User: The target is a PemK/MazF family toxin from a type II toxin-antitoxin system in Pseudomonadota: MKRGEVYRYNYLWGHEAERGEESGRKIRRVCLMMEVNGWLYLFPISSRVPRPAEPGTERIYEIIPETERRRVGLGADKTSHLVLDDYNRVRPDELYDFESTTPVGTFSSRFLEKVARRFLEAMRERRPIAGLSRR

The starting minibinder is: DELVERLEELLNRYEELAPKVDSDPEAKKEYEEIAEEIFDRASEGLKKGVSSDRFLNIIFYFNILYQQ

Predicted starting complex, target first:
């Protein structure tokens, strides 16, 4: 598994977990962003960005360009977002919520650099991030 | 390479200080100074086109730690 690979995964949003939900409502595409201290960090891809949990805040995301959507099997006629303020993390030996361990595609290095810039901008604004450990 | 090594040192120290910041004012001061140095050096690296796996891991993991 490598950075920028996209998988079909049962993603659980932070707001869903706060309501007591224990599994995601559907399989969705997620981007593997990094592996740190034995955790794989998975960020969700969505055509709609969920409303912020805190009034007066904005969600942090990057719009996925058409060329990148094609790389990961997303429709060319729909806007898609890589959401950066919500993640699930998993152990490499506990991939229970993956539909398949074969990636559906991989984002380019150029797009991942753009995502990294977005992260740094968001961090300066001290925007909240919701993280979940999954099994 | 030198930039990435320095950032890794800063991030390790940042993570080490995190549990102390609520009880140790000197740790909190250093913690905040390290965060600013990470921001500055990471921004510089991105402007210069640095995109190594180690460098990107630093940026993404720092964001996780900084927001906690």
């Amino acid at each position: 598994m490598k950075r920028g690979e996209v998988y079909r995964y049962n993603y659980l949003w932070g707001h869903e977990a706060e309501r007591g939900e224990e599994s995601g409502r559907k399989i969705r595409r997620v981007c593997l962003m990094m592996e740190v201290n034995g955790w794989l960090y998975l960020f969700p891809i969505s055509s709609r960005v969920p409303r912020p949990a805190e009034p007066g805040t904005e969600r942090i995301y990057e719009i996925i360009p058409e060329t990148e959507r094609r790389r990961v099997g997303l429709g060319a006629d729909k806007t898609s977002h890589l959401v950066l303020d919500d993640y699930n993390r998993v152990r490499p030996d506990e991939l229970y919520d993956f539909e398949s361990t074969t990636p559906v595609g991989t984002f380019s290095s150029r797009f991942l650099e753009k995502v990294a810039r977005r992260f740094l901008e968001a961090m300066r604004e001290r925007r909240p991030i919701a993280g979940l450990s999954r099994r | 390479d030198e930039l990435v090594e320095r950032l890794e040192e800063l991030l390790n120290r940042y993570e080490e200080l995190a549990p102390k910041v609520d009880s140790d004012p000197e740790a909190k001061k250093e913690y905040e100074e390290i965060a600013e140095e990470i921001f500055d050096r990471a921004s510089e690296g991105l402007k210069k086109g640095v995109s190594s796996d180690r460098f990107l891991n630093i940026i993404f993991y720092f964001n996780i730690l900084y927001q906690q």

Where do they meet?

Model: The binder's second and third helices lie against a target helix bearing Glu113, Ala116, Arg117, Phe119, Leu120, Met123 and Arg124. Beside it are the target's strand residues Met33, Met34, Val36, Tyr41 and Tyr87, and loop residues Arg3, Asn37, Arg126 and Ile129. All structures and substitution effects here are computed, not measured. Each mutant is built on and compared with the incumbent, the best design so far.

User: With I64Y and Q67K, would predicted binding get stronger?

Model: No, it would weaken. Binder Ile64 nestles among the target's Met34, Tyr41 and Tyr87, whereas tyrosine reaches only Val36, perhaps being too bulky for that spot. Lys67 keeps glutamine's hydrogen bond to the target's Arg127 backbone but loses touch with Arg126.

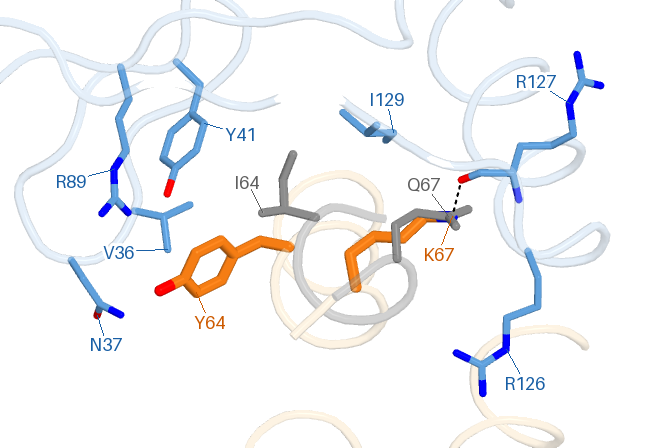
I64Y and Q67K are shown near target Val36, Tyr41 and Arg127, with old side chains gray, new ones orange and target residues blue. Dashes in these pictures mark polar contacts in a single prediction; the discussion ignores those that don't recur across predictions.

User: Is modelled binding worse or better with F62M and Y66W?

Model: Neither, so the starting design stays. Methionine touches target Met123 as phenylalanine does. Tryptophan still covers Met123 and Arg126, trading tyrosine's hydrogen bond with Arg126 for one to the Met123 backbone.

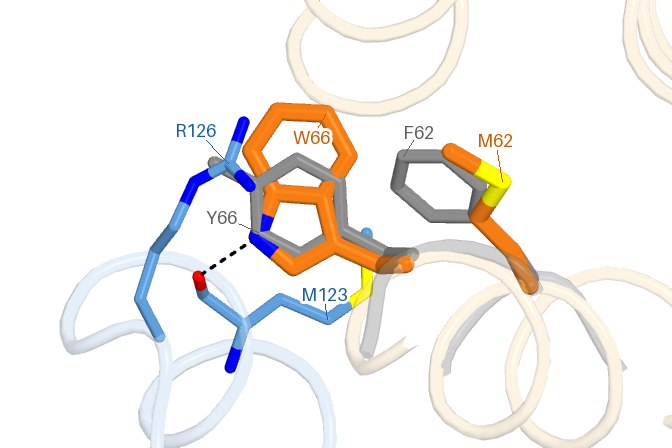
F62M and Y66W appear beside target Met123 and Arg126.

User: Is N63S predicted to be favourable or unfavourable?

Model: Strongly favourable, and this mutant becomes the incumbent. Serine touches the target's Phe119 and Met123 just as asparagine does, so the contacts don't explain the gain. Possibly a smaller side chain lets the helix settle against this hydrophobic surface without burying a polar amide.

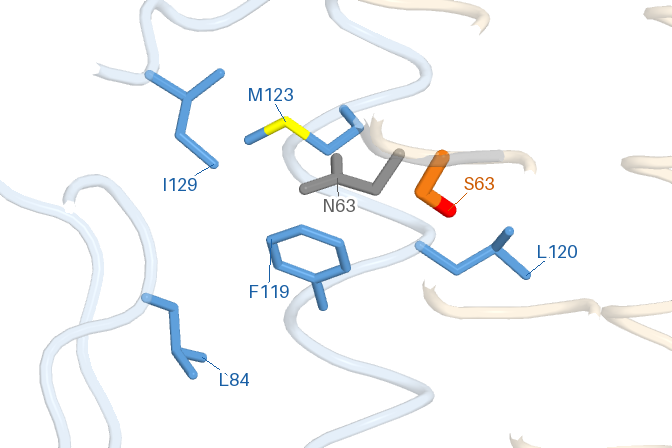
N63S is shown with target Phe119, Leu120 and Met123.

User: Do F39M, N57I and S63K make a better predicted binder?

Model: No, a far worse one. Met39 retains phenylalanine's contacts with target Leu120 and Arg124, though binder Glu36 loses its salt bridge to Arg124. Ile57 meets target Met34, which asparagine only grazes. Lys63 extends past the target's Phe119 and Met123 to bond with the Arg127 backbone. A long, charged chain may suit that hydrophobic patch poorly, but its effect isn't isolated.

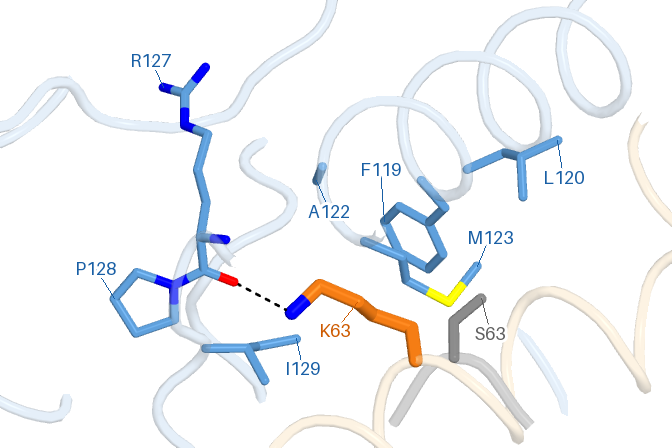
S63K appears among target Phe119, Met123 and Arg127.

User: Do F39L and L56Y undermine what the incumbent does well in the model?

Model: Yes, predicted binding drops. Leu39 stays by target Arg124 but gives up phenylalanine's contact with Leu120 for Met123. Tyr56 adds target Ala116 to leucine's contact with Arg3. The binder also loses its Glu36 salt bridge and the Ser51 hydrogen bond to target Glu113, which may outweigh the additions.

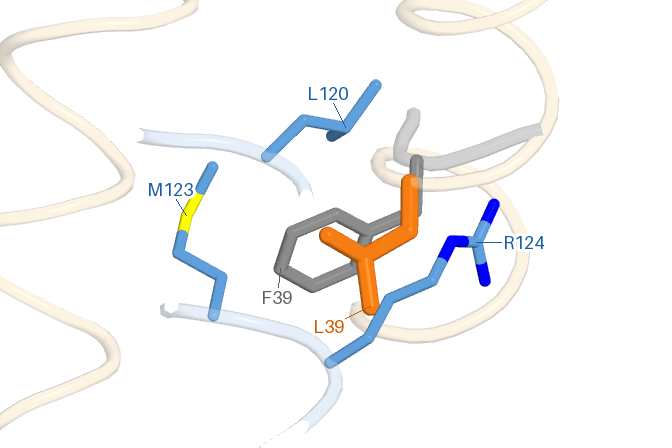
F39L is drawn with target Leu120, Met123 and Arg124.

User: What consequence are F39T, Y61F and I64V expected to have for binding?

Model: It becomes weaker. Thr39 no longer reaches target Leu120, and the binder's Glu36 salt bridge goes again. Phe61 gains target Met34 but lacks the hydroxyl that bonds to Asn37. Val64, shorter than isoleucine, exchanges target Phe119 for Met34.

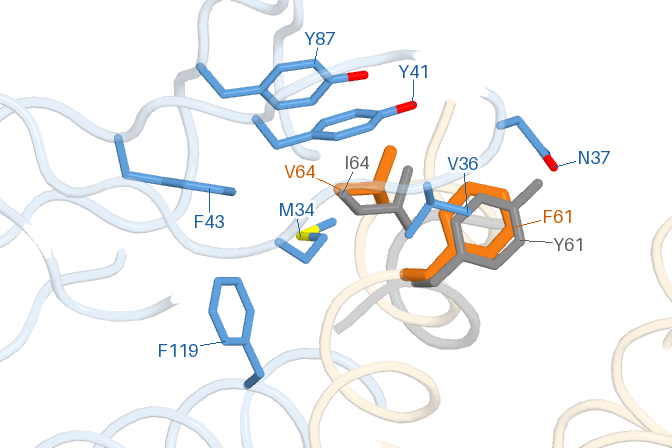
Y61F and I64V are shown near target Met34, Val36, Asn37 and Tyr87.

User: If the binder carried E36D, Y61L and S63D, would modelled binding strengthen?

Model: No, it would weaken sharply. Asp36 is shorter than glutamate and loses the bridge to target Arg124. Leu61 keeps target Val36 but cannot bond to Asn37. Asp63 puts a charge where serine meets the target's Phe119 and Met123, which is plausibly costly.

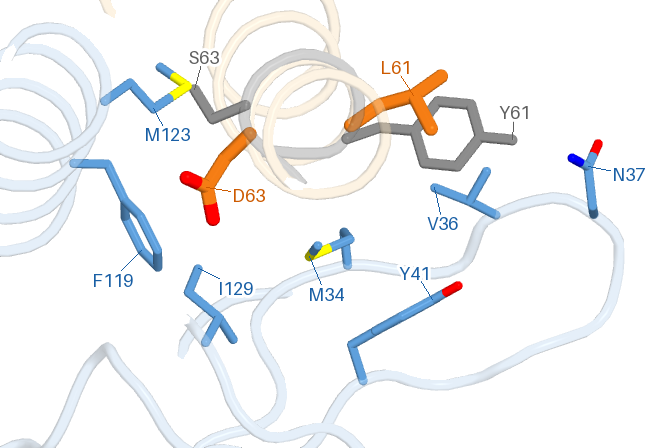
Y61L and S63D appear with target Val36, Asn37, Phe119 and Met123.

User: Is predicted binding worse or better with N57T, Y66F and Q67S?

Model: About the same, and the incumbent stays. Thr57 hydrogen-bonds to target Arg3, which asparagine only brushes. Phe66 keeps the target's Met123 and Arg126 but drops the bond to Arg126. Ser67 retains only Ile129 from glutamine's wider reach along that target loop. Gains and losses may cancel.

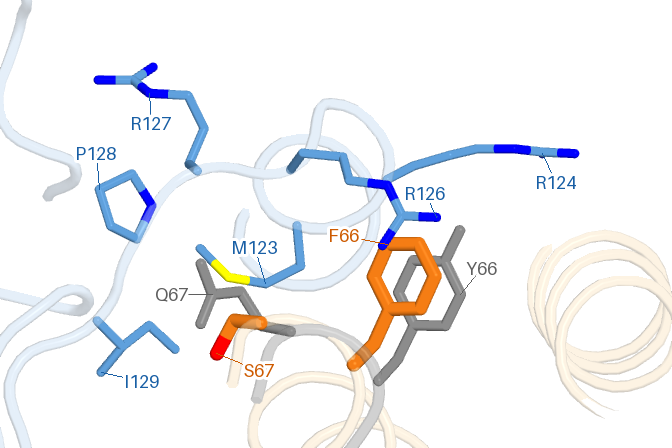
Y66F and Q67S are drawn by target Met123, Arg126 and Ile129.

User: Do F39A and I64V look favourable or unfavourable in the predictions?

Model: Very unfavourable. Alanine loses the ring's packing against target Leu120 and Arg124, leaving a backbone hydrogen bond to the arginine, and binder Glu36 loses its bridge. Val64 meets target Met34 and Tyr87 but lets go of Tyr41 and Phe119. Shrinking both side chains probably leaves the interface underfilled.

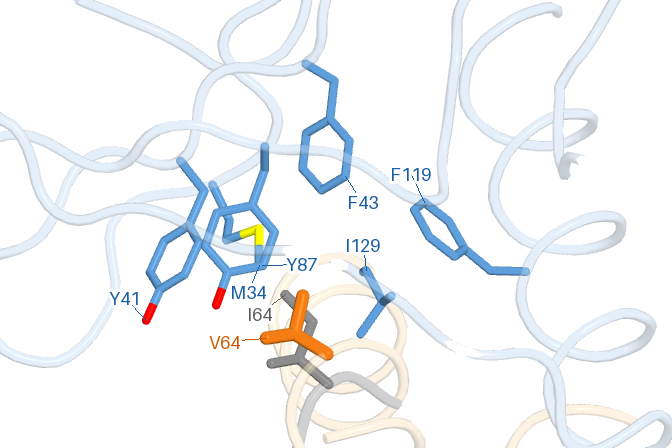
I64V is shown among target Met34, Tyr41, Tyr87 and Phe119.

User: Are F39L, S51G and F60M expected to make this a better binder?

Model: No, a worse one. Leu39 again misses target Leu120, and the binder's Glu36 bridge disappears. Gly51 has no hydroxyl to bond with target Glu113. Met60 keeps most of phenylalanine's hydrophobic neighbours on the target, swapping Val115 for Arg3.

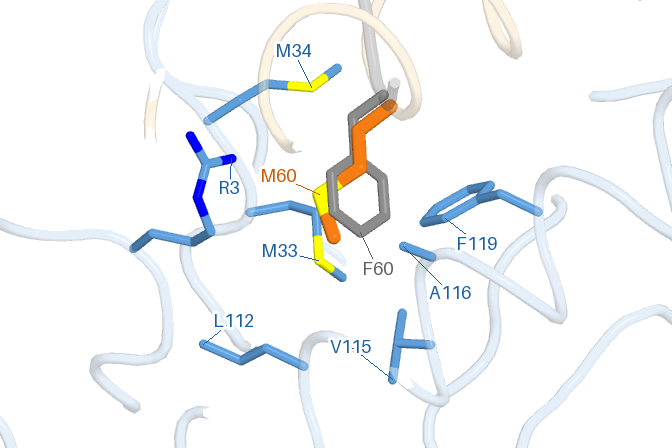
F60M appears with target Arg3, Met33, Met34 and Phe119.

User: Do D53Y, N57W and Q67E undermine the incumbent's predicted binding?

Model: Yes, severely. Tyr53 leans on target Arg3 but cannot replace aspartate's salt bridge. Trp57, despite its size, makes as little contact as asparagine. Glu67 holds only target Met123, lacking the amide that can donate a hydrogen bond to the Arg127 backbone.

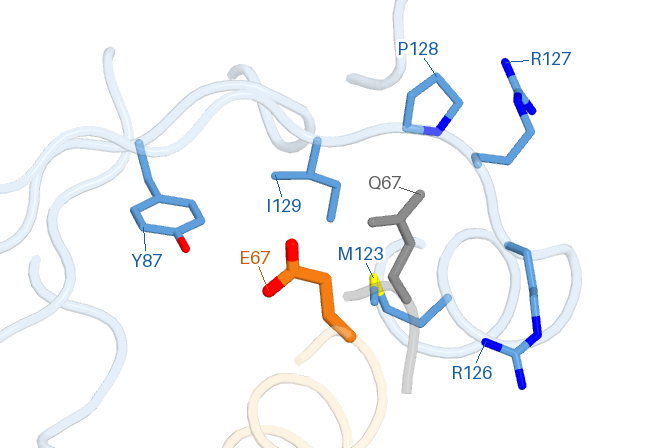
Q67E is drawn near target Met123, Arg126, Arg127 and Ile129.

User: What does D40E do to computed binding?

Model: It weakens it. Binder Asp40 forms a salt bridge with target Arg124, while glutamate finds no lasting partner. The charge is identical, so the extra length probably misplaces the carboxylate.

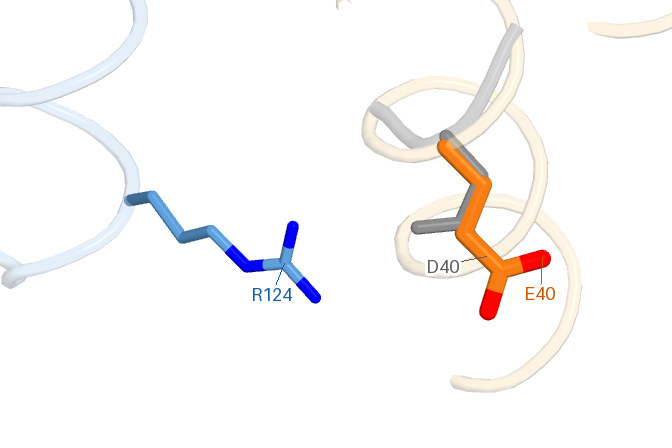
D40E is shown beside target Arg124.

User: With L46F and Y66F, would predicted binding get stronger?

Model: Yes, and this mutant becomes the incumbent. Phe46 extends leucine's contacts with target Ala116 and Arg117 to Glu113, while Phe66 stays against Arg124 and Arg126. Binder Phe62 and Ser63 now meet target Leu120. Improved packing may offset the loss of the binder's Asp40 bridge and Ser51 hydrogen bond, though neither substitution can be credited alone.

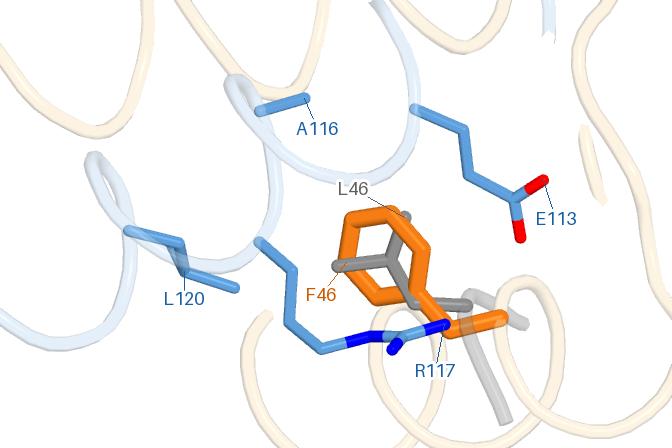
L46F appears against target Glu113, Ala116 and Arg117.

User: Is modelled binding worse or better with F39Y and F46Q?

Model: Much worse. Tyr39 keeps the ring's contacts and hydrogen-bonds to target Arg124, but binder Glu36 loses its bridge there. Gln46 touches target Arg117 and Leu120, giving up Glu113 and Ala116. The binder's Phe62 and Ser63 also leave Leu120, suggesting a looser fit.

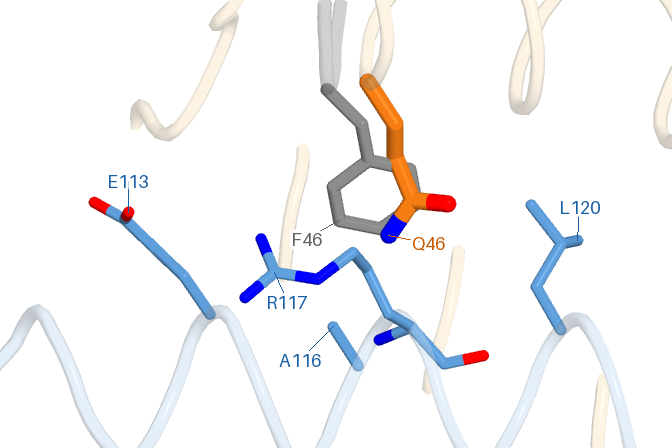
F46Q is drawn with target Glu113, Ala116, Arg117 and Leu120.

User: Are E36L, F46R and I64W predicted to be favourable or unfavourable?

Model: Highly unfavourable. Leu36 cannot form a salt bridge with target Arg124, and Arg46 replaces a neutral ring with positive charge beside target Arg117, probably causing repulsion. Trp64 bonds to target Tyr41 but abandons isoleucine's contacts with Tyr87 and Phe119. Binder Asp53 also releases target Arg3.

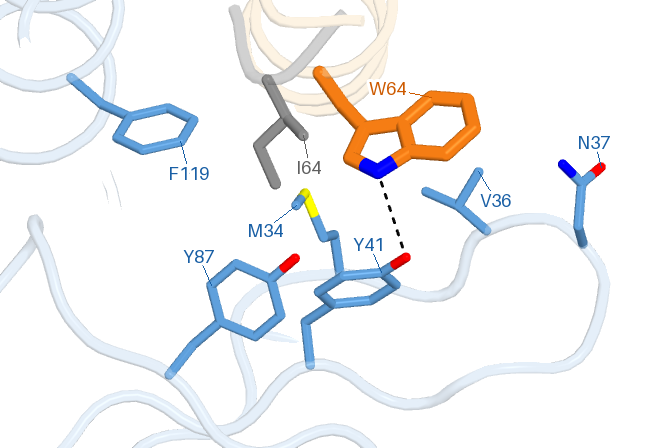
I64W is shown among target Met34, Val36, Tyr41 and Tyr87.

User: Do F39W, F46E and L56Y make a better predicted binder?

Model: No, it's much the same, so the incumbent stays. Trp39 preserves phenylalanine's contacts with target Leu120 and Arg124. Glu46 gives up the ring's packing and only skims target Arg117, while Tyr56 adds target Ala116. That addition may compensate, or the ring at 46 may be dispensable.

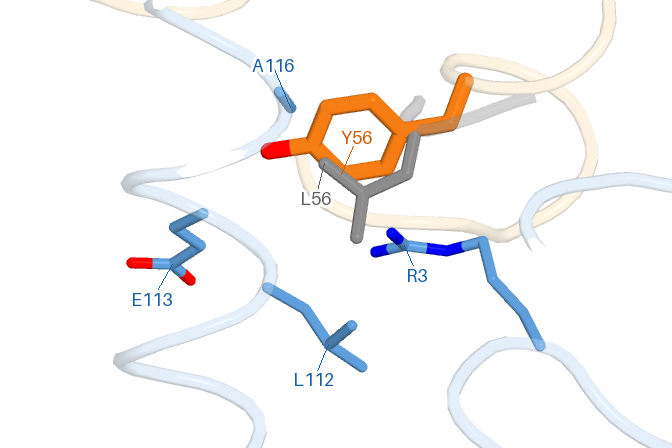
L56Y appears near target Arg3, Leu112 and Ala116.

User: Do S43L, F60L and Y61E undermine what the incumbent does well in the model?

Model: No, they build on it, giving stronger predicted binding and a new incumbent. Leu43 reaches target Leu120, where serine has no stable contact. Leu60 keeps the target's Met33, Met34 and Ala116, gains Arg3, and leaves Val115 and Phe119. Glu61 stays by target Val36 without tyrosine's bond to Asn37. The binder's Asp40 bridge and Ser51 hydrogen bond return. Covering Leu120 plausibly helps, but no substitution is isolated.

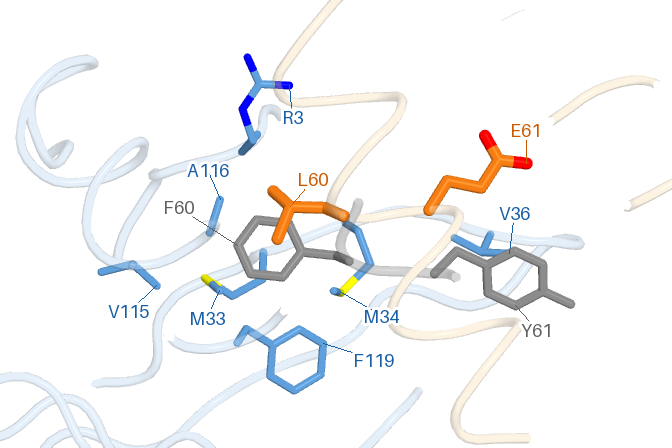
F60L and Y61E are drawn with target Arg3, Met33, Met34 and Val36.

User: What consequence do L43F and N57T have for predicted binding?

Model: Essentially none, and neither is kept. Phe43 extends leucine's contact with target Leu120 to Glu121 and Arg124, with no evident benefit. Thr57 bonds to target Arg3 just as asparagine does in the incumbent.

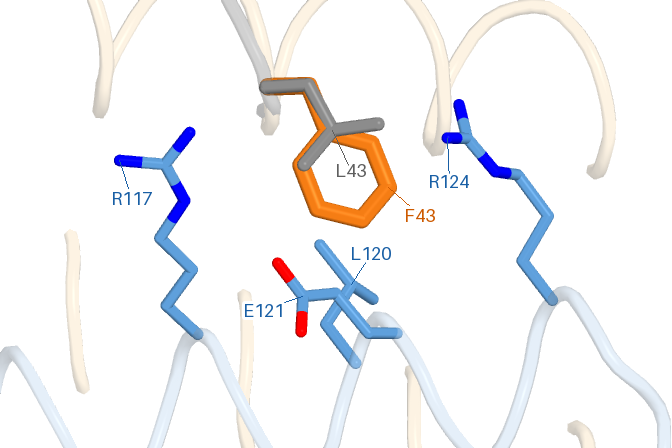
L43F is shown by target Leu120, Glu121 and Arg124.

User: Which design is best overall?

Model: The one carrying S43L, L46F, F60L, Y61E, N63S and Y66F, with a confidently modelled interface and far better predicted binding than the start: DELVERLEELLNRYEELAPKVDSDPEAKKEYEEIAEEIFDRALEGFKKGVSSDRFLNIILEFSILFQQ

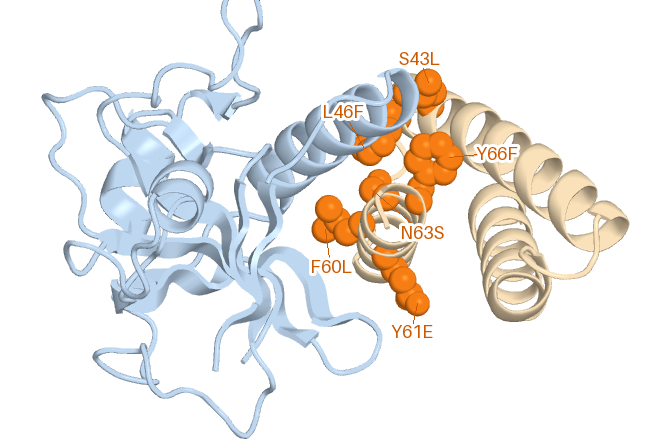
The final complex shows the target in pale blue and the binder in pale orange, with side chains that differ from the start as orange spheres.

User: What does this target want from a binder?

Model: The predictions favour hydrophobic cover over the target's Ala116, Leu120 and Met123, supplied by binder Phe39, Leu43, Phe46 and Phe66. Tryptophan at 39 and phenylalanine at 43 also seem tolerated. Binder Leu60 and Ile64 suit the patch around target Met34. The clearest single gain is small, uncharged serine at binder position 63, facing target Phe119.

Around that core, they favour binder Glu36 and Asp40 for target Arg124, Asp53 for target Arg3, and Ser51 for target Glu113, though an individual bond can be lost in an improved design.

Avoid lengthening binder Asp40 to glutamate. On less certain evidence from combined substitutions, also avoid charge at binder position 63, arginine at 46, non-aromatic residues at 39, and valine or bulky aromatics at 64.